# Reviewing a nanobody interface on bacterial ribonuclease P protein

This site on the protein component of bacterial ribonuclease P mixes hydrophobic side chains and exposed backbone with several basic residues. A binder has to cover the nonpolar surface while leaving polar groups with partners or access to water.

Target sequence: MGRYSFEKKWKVRKRQHYQAIYQEGRRLHSRNFVIVLRENSEGTVRFGITVGKKVGNAVKRNRIKRLLREYFRLNRDAFRGSTDIVVIARKDISSLNYRDVSSELNAVLKGR

Starting nanobody: QVQLQESGGGLVQPGGSLRLSCAASGSTSSIGYMGWYRQAPGKQRELVAAIDSGGDTYYADSVKGRFTISRDNAKNTVYLQMNSLKPEDTAVYYCTALHTRRYLLYWGQGTQVTVSS

Here is the predicted structure of the unmutated complex.
Amino acid sequence: MGRYSFEKKWKVRKRQHYQAIYQEGRRLHSRNFVIVLRENSEGTVRFGITVGKKVGNAVKRNRIKRLLREYFRLNRDAFRGSTDIVVIARKDISSLNYRDVSSELNAVLKGR
Amino acid sequence: QVQLQESGGGLVQPGGSLRLSCAASGSTSSIGYMGWYRQAPGKQRELVAAIDSGGDTYYADSVKGRFTISRDNAKNTVYLQMNSLKPEDTAVYYCTALHTRRYLLYWGQGTQVTVSS
């Protein structure tokens, strides 16, 4: 049949899934991010990233996407459950490095 | 697995103060992010204040400077000190907690806050 990439298994990919998450999901707010959570039926945590226009130009937006992808890649084994998690960046945070992103998301998503 | 119990709501005059409390019980070792939401009749539920496991806080613009969130980790309790209350603060206030292993948000039953002369 088909074989599935582990990378694809860990991502929210379909537009209709993003729309359901935004409509039905619960919003958490941290210093720099909005995090939307919605239970799924997949038996795994899936990650999505949304970077808004107010973050800046393409260079700035792509940088924060890379930081967020790297965060999820390095931390995916710590995430258990059956929940979609979308991280939304809506302001210029180009001064943040990976340690800043990791520290903030850990305080929200992993506890201490 | 986590139960949340709010207290401290009530009727208060404009300009008054209330302190809400929310005690968590059950599997509390997996709780990080905690917060307060409110819902007025006919309106959508909105986040009021939140505090993460590191103690960093977030406030909605409508309450900033008037409300203070805090937590007592030894008691697994989060508080919302509400000062300078206005009629538009009238709502049911819900405590929430994120379970960090399941990524599920748990909710209390809500406590009514009414600001009216």
């Amino acid at each position: 049949m088909g074989r599935y990439s582990f990378e694809k298994k860990w991502k929210v990919r379909k537009r209709q899934h993003y729309q359901a998450i935004y409509q039905e999901g619960r919003r958490l707010h941290s210093r720099n991010f909005v995090i939307v959570l919605r239970e799924n039926s997949e038996g795994t945590v899936r990650f999505g990233i949304t970077v808004g226009k107010k973050v800046g130009n393409a260079v700035k937006r792509n940088r924060i996407k890379r930081l967020l992808r790297e965060y999820f890649r390095l931390n995916r084994d710590a995430f258990r459950g059956s929940t979609d998690i979308v991280v939304i960046a809506r302001k210029d945070i180009s001064s943040l490095n990976y340690r800043d992103v990791s520290s903030e998301l850990n305080a929200v998503l992993k506890g201490r | 697995q986590v139960q949340l119990q709010e207290s401290g709501g009530g009727l208060v005059q404009p300009g008054g103060s209330l302190r809400l409390s929310c005690a968590a019980s059950g599997s509390t070792s997996s709780i990080g992010y905690m917060g307060w939401y409110r819902q007025a009749p006919g309106k959508q539920r909105e986040l009021v204040a939140a505090i993460d496991s590191g103690g960093d806080t977030y406030y909605a613009d409508s309450v900033k400077g008037r409300f203070t969130i805090s937590r007592d980790n030894a008691k697994n309790t989060v508080y919302l000190q509400m000062n300078s209350l206005k009629p538009e603060d009238t709502a049911v206030y819900y405590c929430t907690a994120l379970h960090t292993r399941r990524y599920l948000l748990y909710w209390g039953q809500g406590t009514q806050v009414t600001v009216s002369s």

All structures are computed, and each change in binding reflects a model's assessment of the interface, not a measurement. Numbering runs sequentially along each chain, without an antibody scheme.

Initially, binder Tyr33 in CDR1 lies against target Leu28, His29 and Val108, while CDR2 meets target Ala107 and Val108. In CDR3, binder Tyr103 contacts target Phe79, Thr83, Ile85 and Leu109. Each variant is built on and compared with the best design so far, called the reference.

## Tyr33 to Asn and Tyr103 to Met

The binder with Tyr33 to Asn and Tyr103 to Met is predicted to fall far below the reference. Both tyrosines provide packing and hydrogen bonds to target backbone. The variant has no reliable pose, and the costs of removing the two rings cannot be separated.

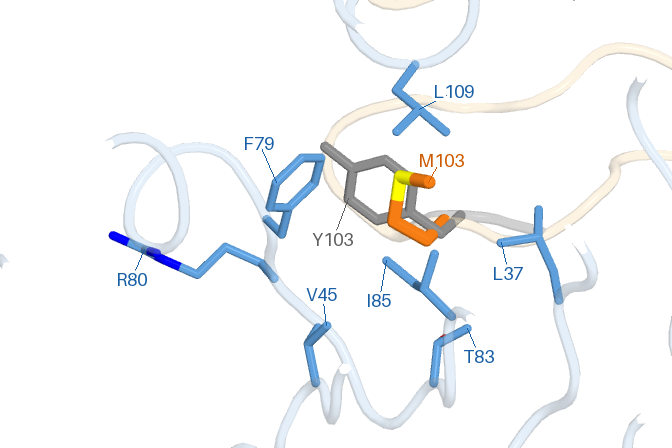
Tyr103 to Met near target Phe79, Ile85 and Leu109, with the old side chain gray, the new one orange and target residues blue. These views use one predicted model apiece and draw its polar contacts as dashes; the text counts only contacts that most of the models share.

## Tyr33 to Arg and Asp52 to Trp

The predicted effect of Tyr33 to Arg and Asp52 to Trp on binding is strongly detrimental. In the reference, CDR2 Asp52 rests against target Ala107 and Val108. New contacts are uncertain, but either extra bulk there or a charge replacing Tyr33 could disturb the fit.

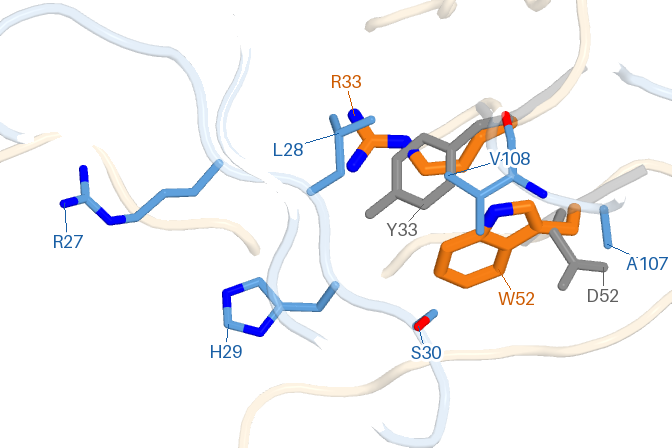
Tyr33 to Arg and Asp52 to Trp, overlaid on the reference pose near target His29, Ala107 and Val108.

## Gly32 to Gln and Ala50 to Thr

With Gly32 to Gln and Ala50 to Thr, the binder's modelled hold loosens sharply. CDR1 Gly32 only grazes target Gly111, as CDR2 Ala50 does target His29. These small residues may have little room to grow, although no dependable pose confirms this.

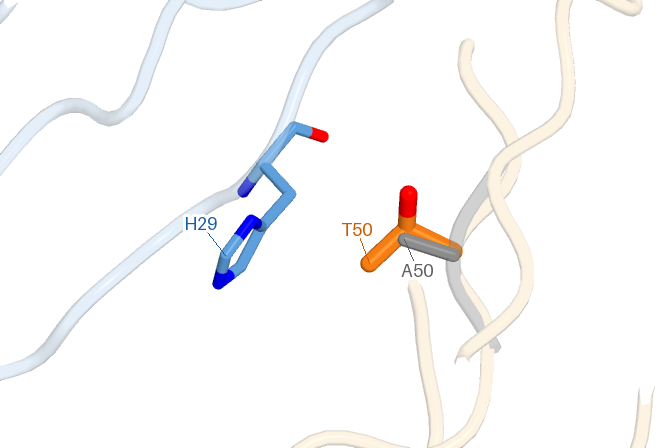
Ala50 to Thr, overlaid on the reference pose beside target His29.

## Tyr33 to Glu and Tyr103 to Phe

With Tyr33 to Glu and Tyr103 to Phe, the binder is expected to hold the target far less firmly. Phenylalanine preserves a ring, whereas glutamate puts a charge where tyrosine covers target Leu28 and Val108. That looks the harsher change, but the pose is unresolved and neither mutation is isolated.

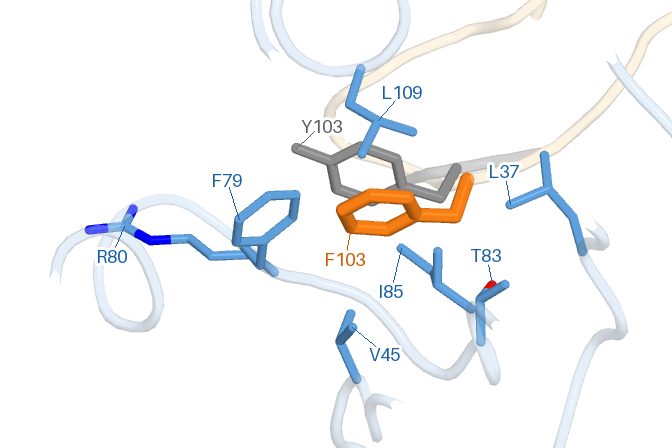
Tyr103 to Phe, overlaid on the reference pose near target Phe79, Ile85 and Leu109.

## Ala50 to Lys and Leu98 to Ile

The variant with Ala50 to Lys and Leu98 to Ile is predicted to engage the target much more weakly than the reference. CDR3 Leu98 normally meets target Leu109. Altered branching could spoil that fit, or lysine could crowd target His29. Without a trustworthy pose, both remain possible.

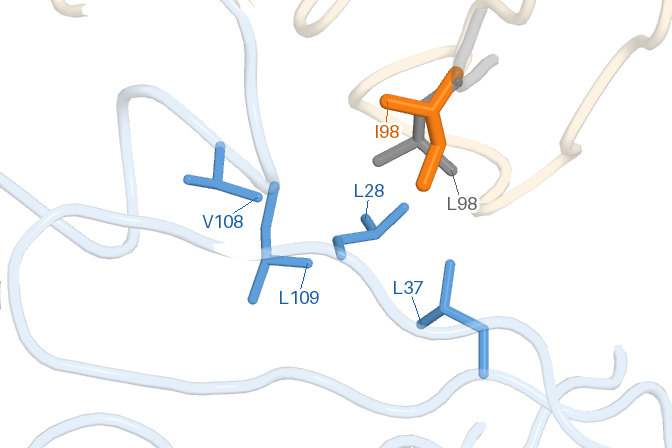
Leu98 to Ile, overlaid on the reference pose near target Leu28, Leu37 and Leu109.

## Tyr33 to Ile and Tyr103 to Phe

The binder with Tyr33 to Ile and Tyr103 to Phe greatly underperforms the reference in the prediction, and its placement is uncertain. Isoleucine is hydrophobic but cannot reproduce the hydrogen bond from Tyr33 to the backbone of target His29. Hydrophobicity alone may therefore be insufficient there.

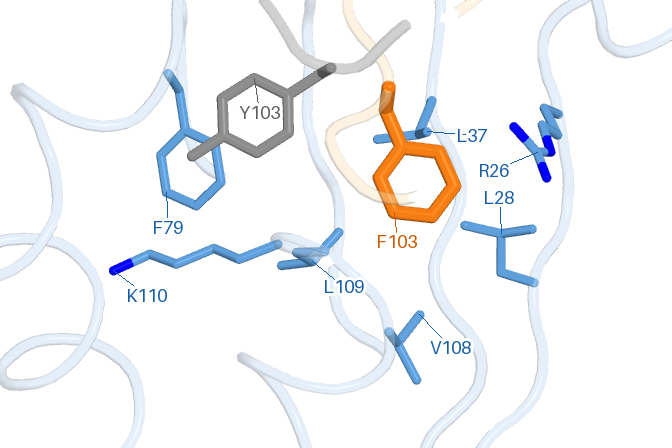
Tyr103 to Phe with target Leu28, Phe79 and Leu109.

## Tyr58 to Val and Thr100 to Ser

The computed effect of Tyr58 to Val and Thr100 to Ser on binding is favorable, and this variant becomes the reference. In CDR2, Val58 contacts target Ser30 where tyrosine met His29. In CDR3, Ser100 gives up threonine's contact with target Leu109 but stays against Lys110 and hydrogen bonds to its backbone.

Binder framework Tyr37 gains hydrogen bonds to target His29, and binder Leu98 reaches target Leu28, while Tyr103 loses its bond to the target's Leu109 backbone. The smaller side chains may let the interface settle differently, though neither earns individual credit.

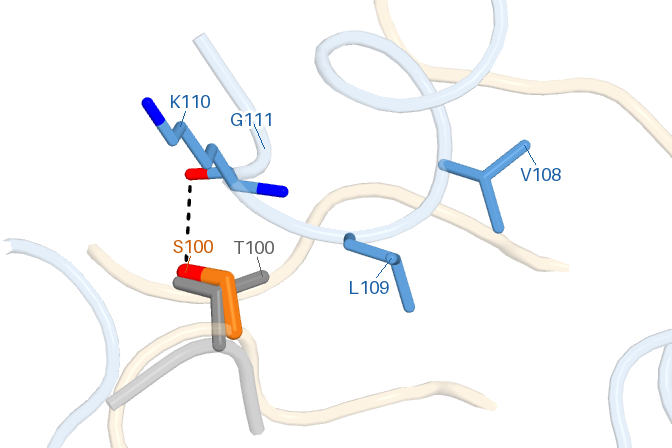
Thr100 to Ser beside target Leu109 and Lys110.

## Tyr33 to Gln

With Tyr33 to Gln, the predicted hold on the target loosens. Glutamine keeps the contact with target Leu28 and the hydrogen bond to the His29 backbone, but loses packing against His29 and Val108. Binder Tyr37 also loses its bond to that backbone. This single mutation suggests that the ring's broad surface matters beyond the hydrogen bond.

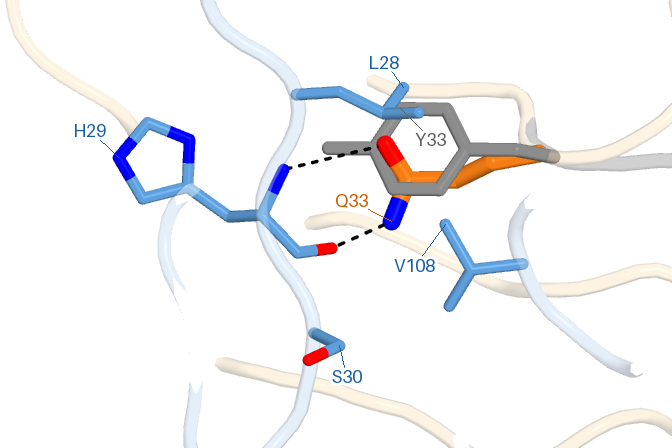
Tyr33 to Gln among target Leu28, His29 and Val108.

## Tyr103 to Arg

With Tyr103 to Arg, the binder is predicted to hold the target far less firmly. In the reference, Tyr103 lies against target Val45, Phe79, Arg80, Thr83, Ile85 and Leu109. The variant cannot be placed reliably, but a positive charge probably suits this largely nonpolar pocket poorly, especially beside target Arg80.

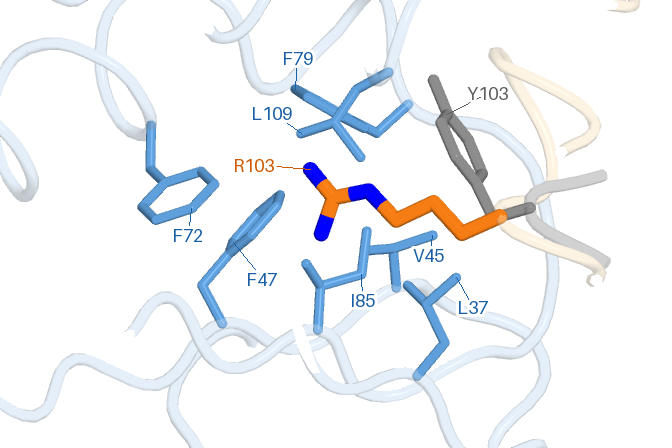
Tyr103 to Arg, overlaid on the reference pose among target Val45, Phe79, Ile85 and Leu109.

## Asp52 to Asn and Ser100 to Arg

The variant with Asp52 to Asn and Ser100 to Arg is expected to engage far more weakly than the reference. Asparagine removes a charge beside target Ala107 and Val108, while arginine adds bulk and positive charge where serine bonds to target Lys110. Either could hurt on this basic surface, and the new contacts are unknown.

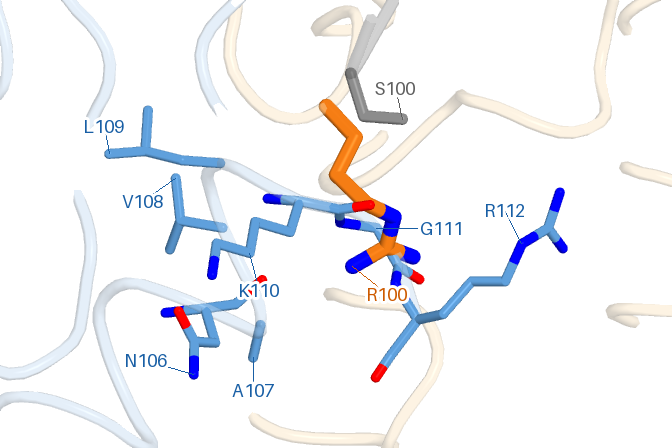
Ser100 to Arg, overlaid on the reference pose near target Leu109, Lys110 and Arg112.

## Ser100 to Gly and Tyr103 to Phe

The binder with Ser100 to Gly and Tyr103 to Phe is predicted to outbind the reference, and both mutations carry forward. Gly100 only brushes target Phe79, Leu109 and Lys110, giving up serine's hydrogen bond. Phe103 keeps the pocket contacts except target Arg80.

New backbone hydrogen bonds join binder Tyr33 to target Val108 and binder Arg101 to target Arg80. Bonds from binder Tyr37 to target His29 and binder Arg102 to target Thr83 disappear. This exchange does not clearly explain the gain. Since Phe103 is tolerated here, its earlier poor results more likely stem from the accompanying Tyr33 mutations.

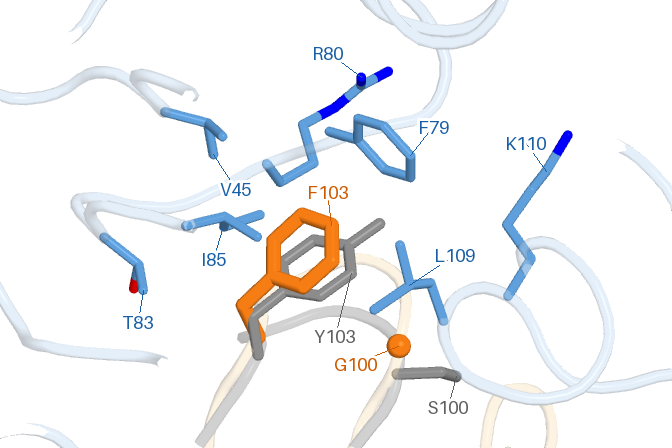
Ser100 to Gly and Tyr103 to Phe near target Phe79, Ile85, Leu109 and Lys110.

## Tyr33 to Trp and Gly100 to Leu

The modelled effect of Tyr33 to Trp and Gly100 to Leu on binding is severely detrimental. Tryptophan enlarges the ring against target His29 and Val108 and removes the hydroxyl, while leucine adds bulk near target Leu109 and Lys110. Crowding at either place is plausible, but no convincing pose emerges.

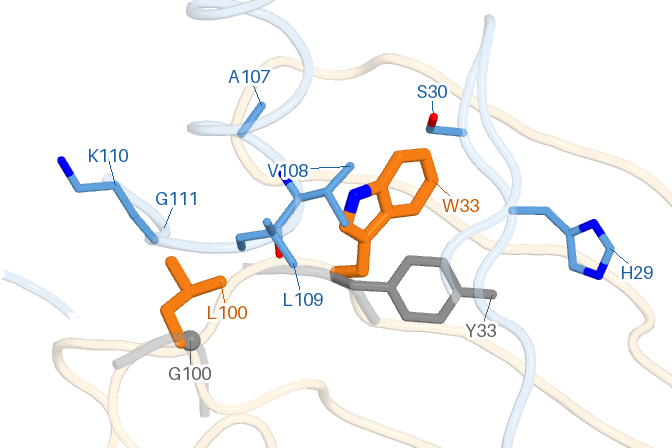
Tyr33 to Trp and Gly100 to Leu, overlaid on the reference pose near target His29, Val108 and Lys110.

## Phe103 to Leu

With Phe103 to Leu, the computed hold tightens, making this variant the reference. Leucine retains contact with target Val45, Phe79, Thr83, Ile85 and Leu109. The backbones of binder Leu103 and Arg102 now hydrogen bond to target Thr83, and binder Leu104 meets target Glu39. A smaller hydrophobe may fill the pocket while letting CDR3 lie closer.

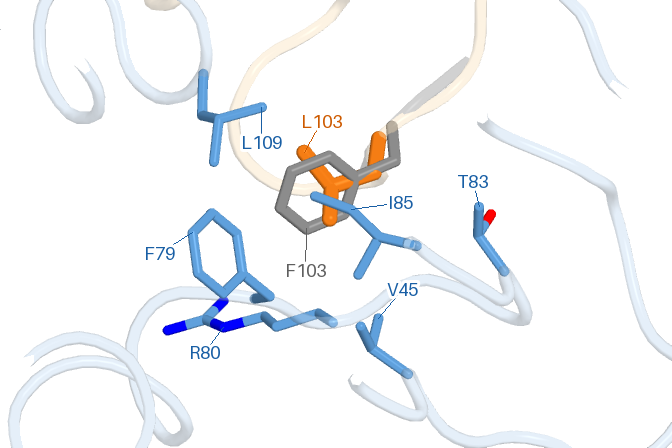
Phe103 to Leu among target Val45, Phe79, Thr83, Ile85 and Leu109.

## Gly32 to Gln and Arg101 to Lys

With Gly32 to Gln and Arg101 to Lys, the binder holds the target much less firmly in the model. Lysine keeps the charge of CDR3 Arg101, which bonds to target Arg80 through backbone atoms. Glutamine adds bulk where glycine skims target Ala107, Val108, Lys110 and Gly111. It seems the likelier cause, though the paired mutations and uncertain pose prevent attribution.

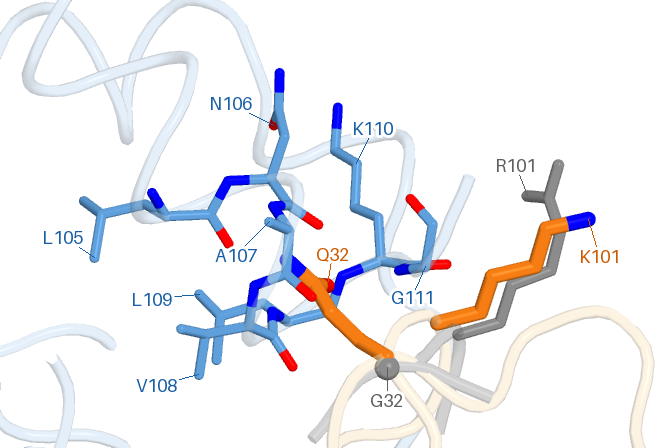
Gly32 to Gln and Arg101 to Lys, overlaid on the reference pose with target Ala107 through Gly111.

## Asp56 to Lys and Leu98 to Asn

The variant with Asp56 to Lys and Leu98 to Asn is predicted to engage far less strongly than the reference. CDR2 Asp56 forms a salt bridge with target Arg31, which lysine would repel. Asparagine puts a polar group where Leu98 covers target Leu37 and Leu109. Either could explain the loss, and no reliable pose distinguishes them.

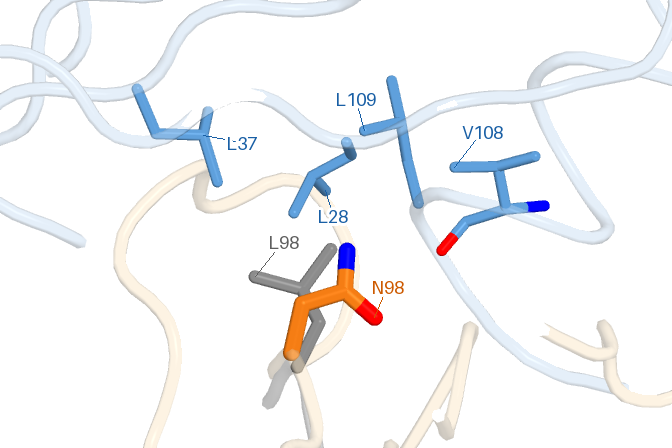
Leu98 to Asn, overlaid on the reference pose near target Leu37 and Leu109.

## Gly32 to Asn and Tyr33 to Ala

The binder with Gly32 to Asn and Tyr33 to Ala is expected to underperform the reference by a wide margin. Its contacts cannot be assigned. Alanine removes the ring spanning target Leu28, His29 and Val108, and asparagine may crowd the target helix or reshape CDR1.

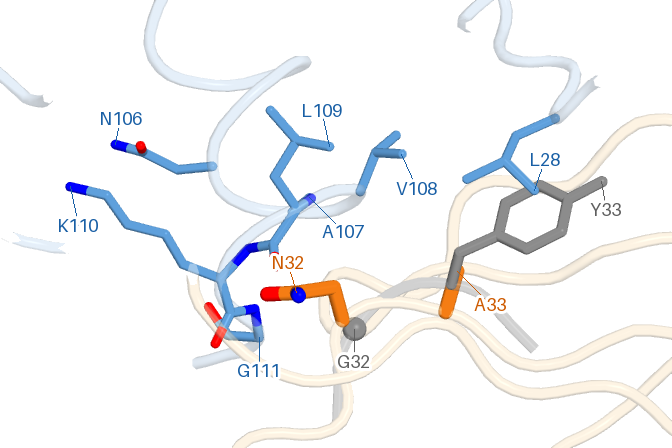
Gly32 to Asn and Tyr33 to Ala, overlaid on the reference pose near target Leu28, Val108 and Gly111.

## Gly54 to Asn

The predicted effect of Gly54 to Asn on binding is roughly neutral, so the reference keeps glycine. This CDR2 position goes from grazing target Ala107 to resting against it. The position apparently has room, but the added contact brings no clear benefit.

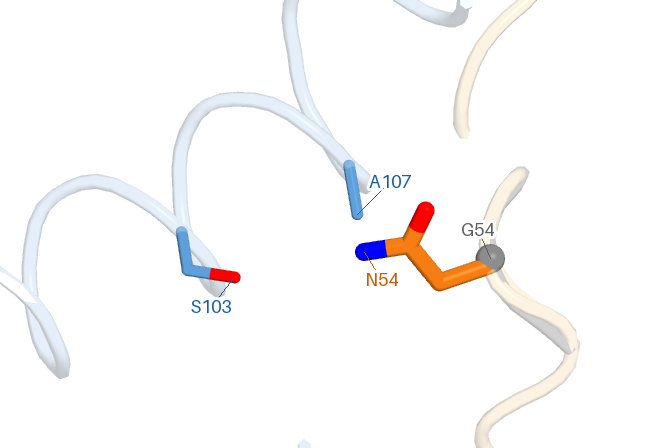
Gly54 to Asn beside target Ser103 and Ala107.

## The design with Tyr58 to Val, Thr100 to Gly and Tyr103 to Leu

The best design carries these three mutations and is predicted to bind far better than the starting nanobody, with a confidently modelled interface.

Final sequence: QVQLQESGGGLVQPGGSLRLSCAASGSTSSIGYMGWYRQAPGKQRELVAAIDSGGDTVYADSVKGRFTISRDNAKNTVYLQMNSLKPEDTAVYYCTALHGRRLLLYWGQGTQVTVSS

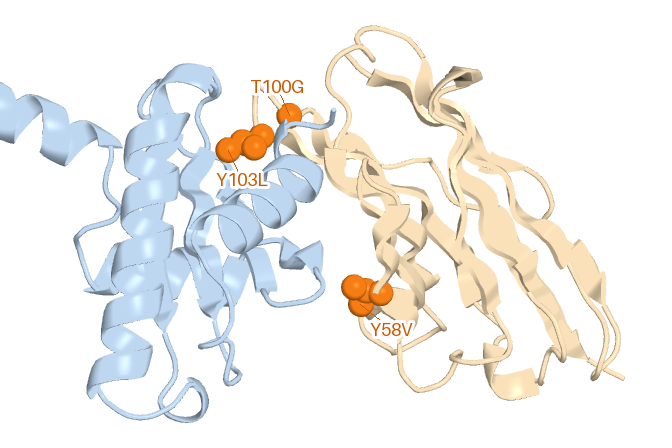
The final complex, with the target pale blue, the binder pale orange and side chains that differ from the start as orange spheres.

## What this target wants from a binder

The predictions favor two anchors on the binder. Tyr33 spans target Leu28, His29 and Val108 and bonds to target backbone. Every variant replacing it fares worse, although only glutamine is tested alone. Position 103 suits a hydrophobe in the target pocket formed by Val45, Phe79, Thr83, Ile85 and Leu109, where leucine is preferred to phenylalanine and arginine is strongly disfavored.

Evidence around these anchors comes mostly from paired mutations and is less certain. It favors small residues at binder positions 32, 50 and 100, valine at 58, and retention of Asp52. It also supports keeping binder Leu98 against target Leu37 and Leu109, and binder Asp56 opposite target Arg31.

The predictions argue against removing the Tyr33 ring, adding bulk at binder positions 32 and 100, or putting charged or strongly polar side chains against the hydrophobic patch. They favor a compact CDR3 that fills the pocket while its backbone hydrogen bonds to target Arg80 and Thr83.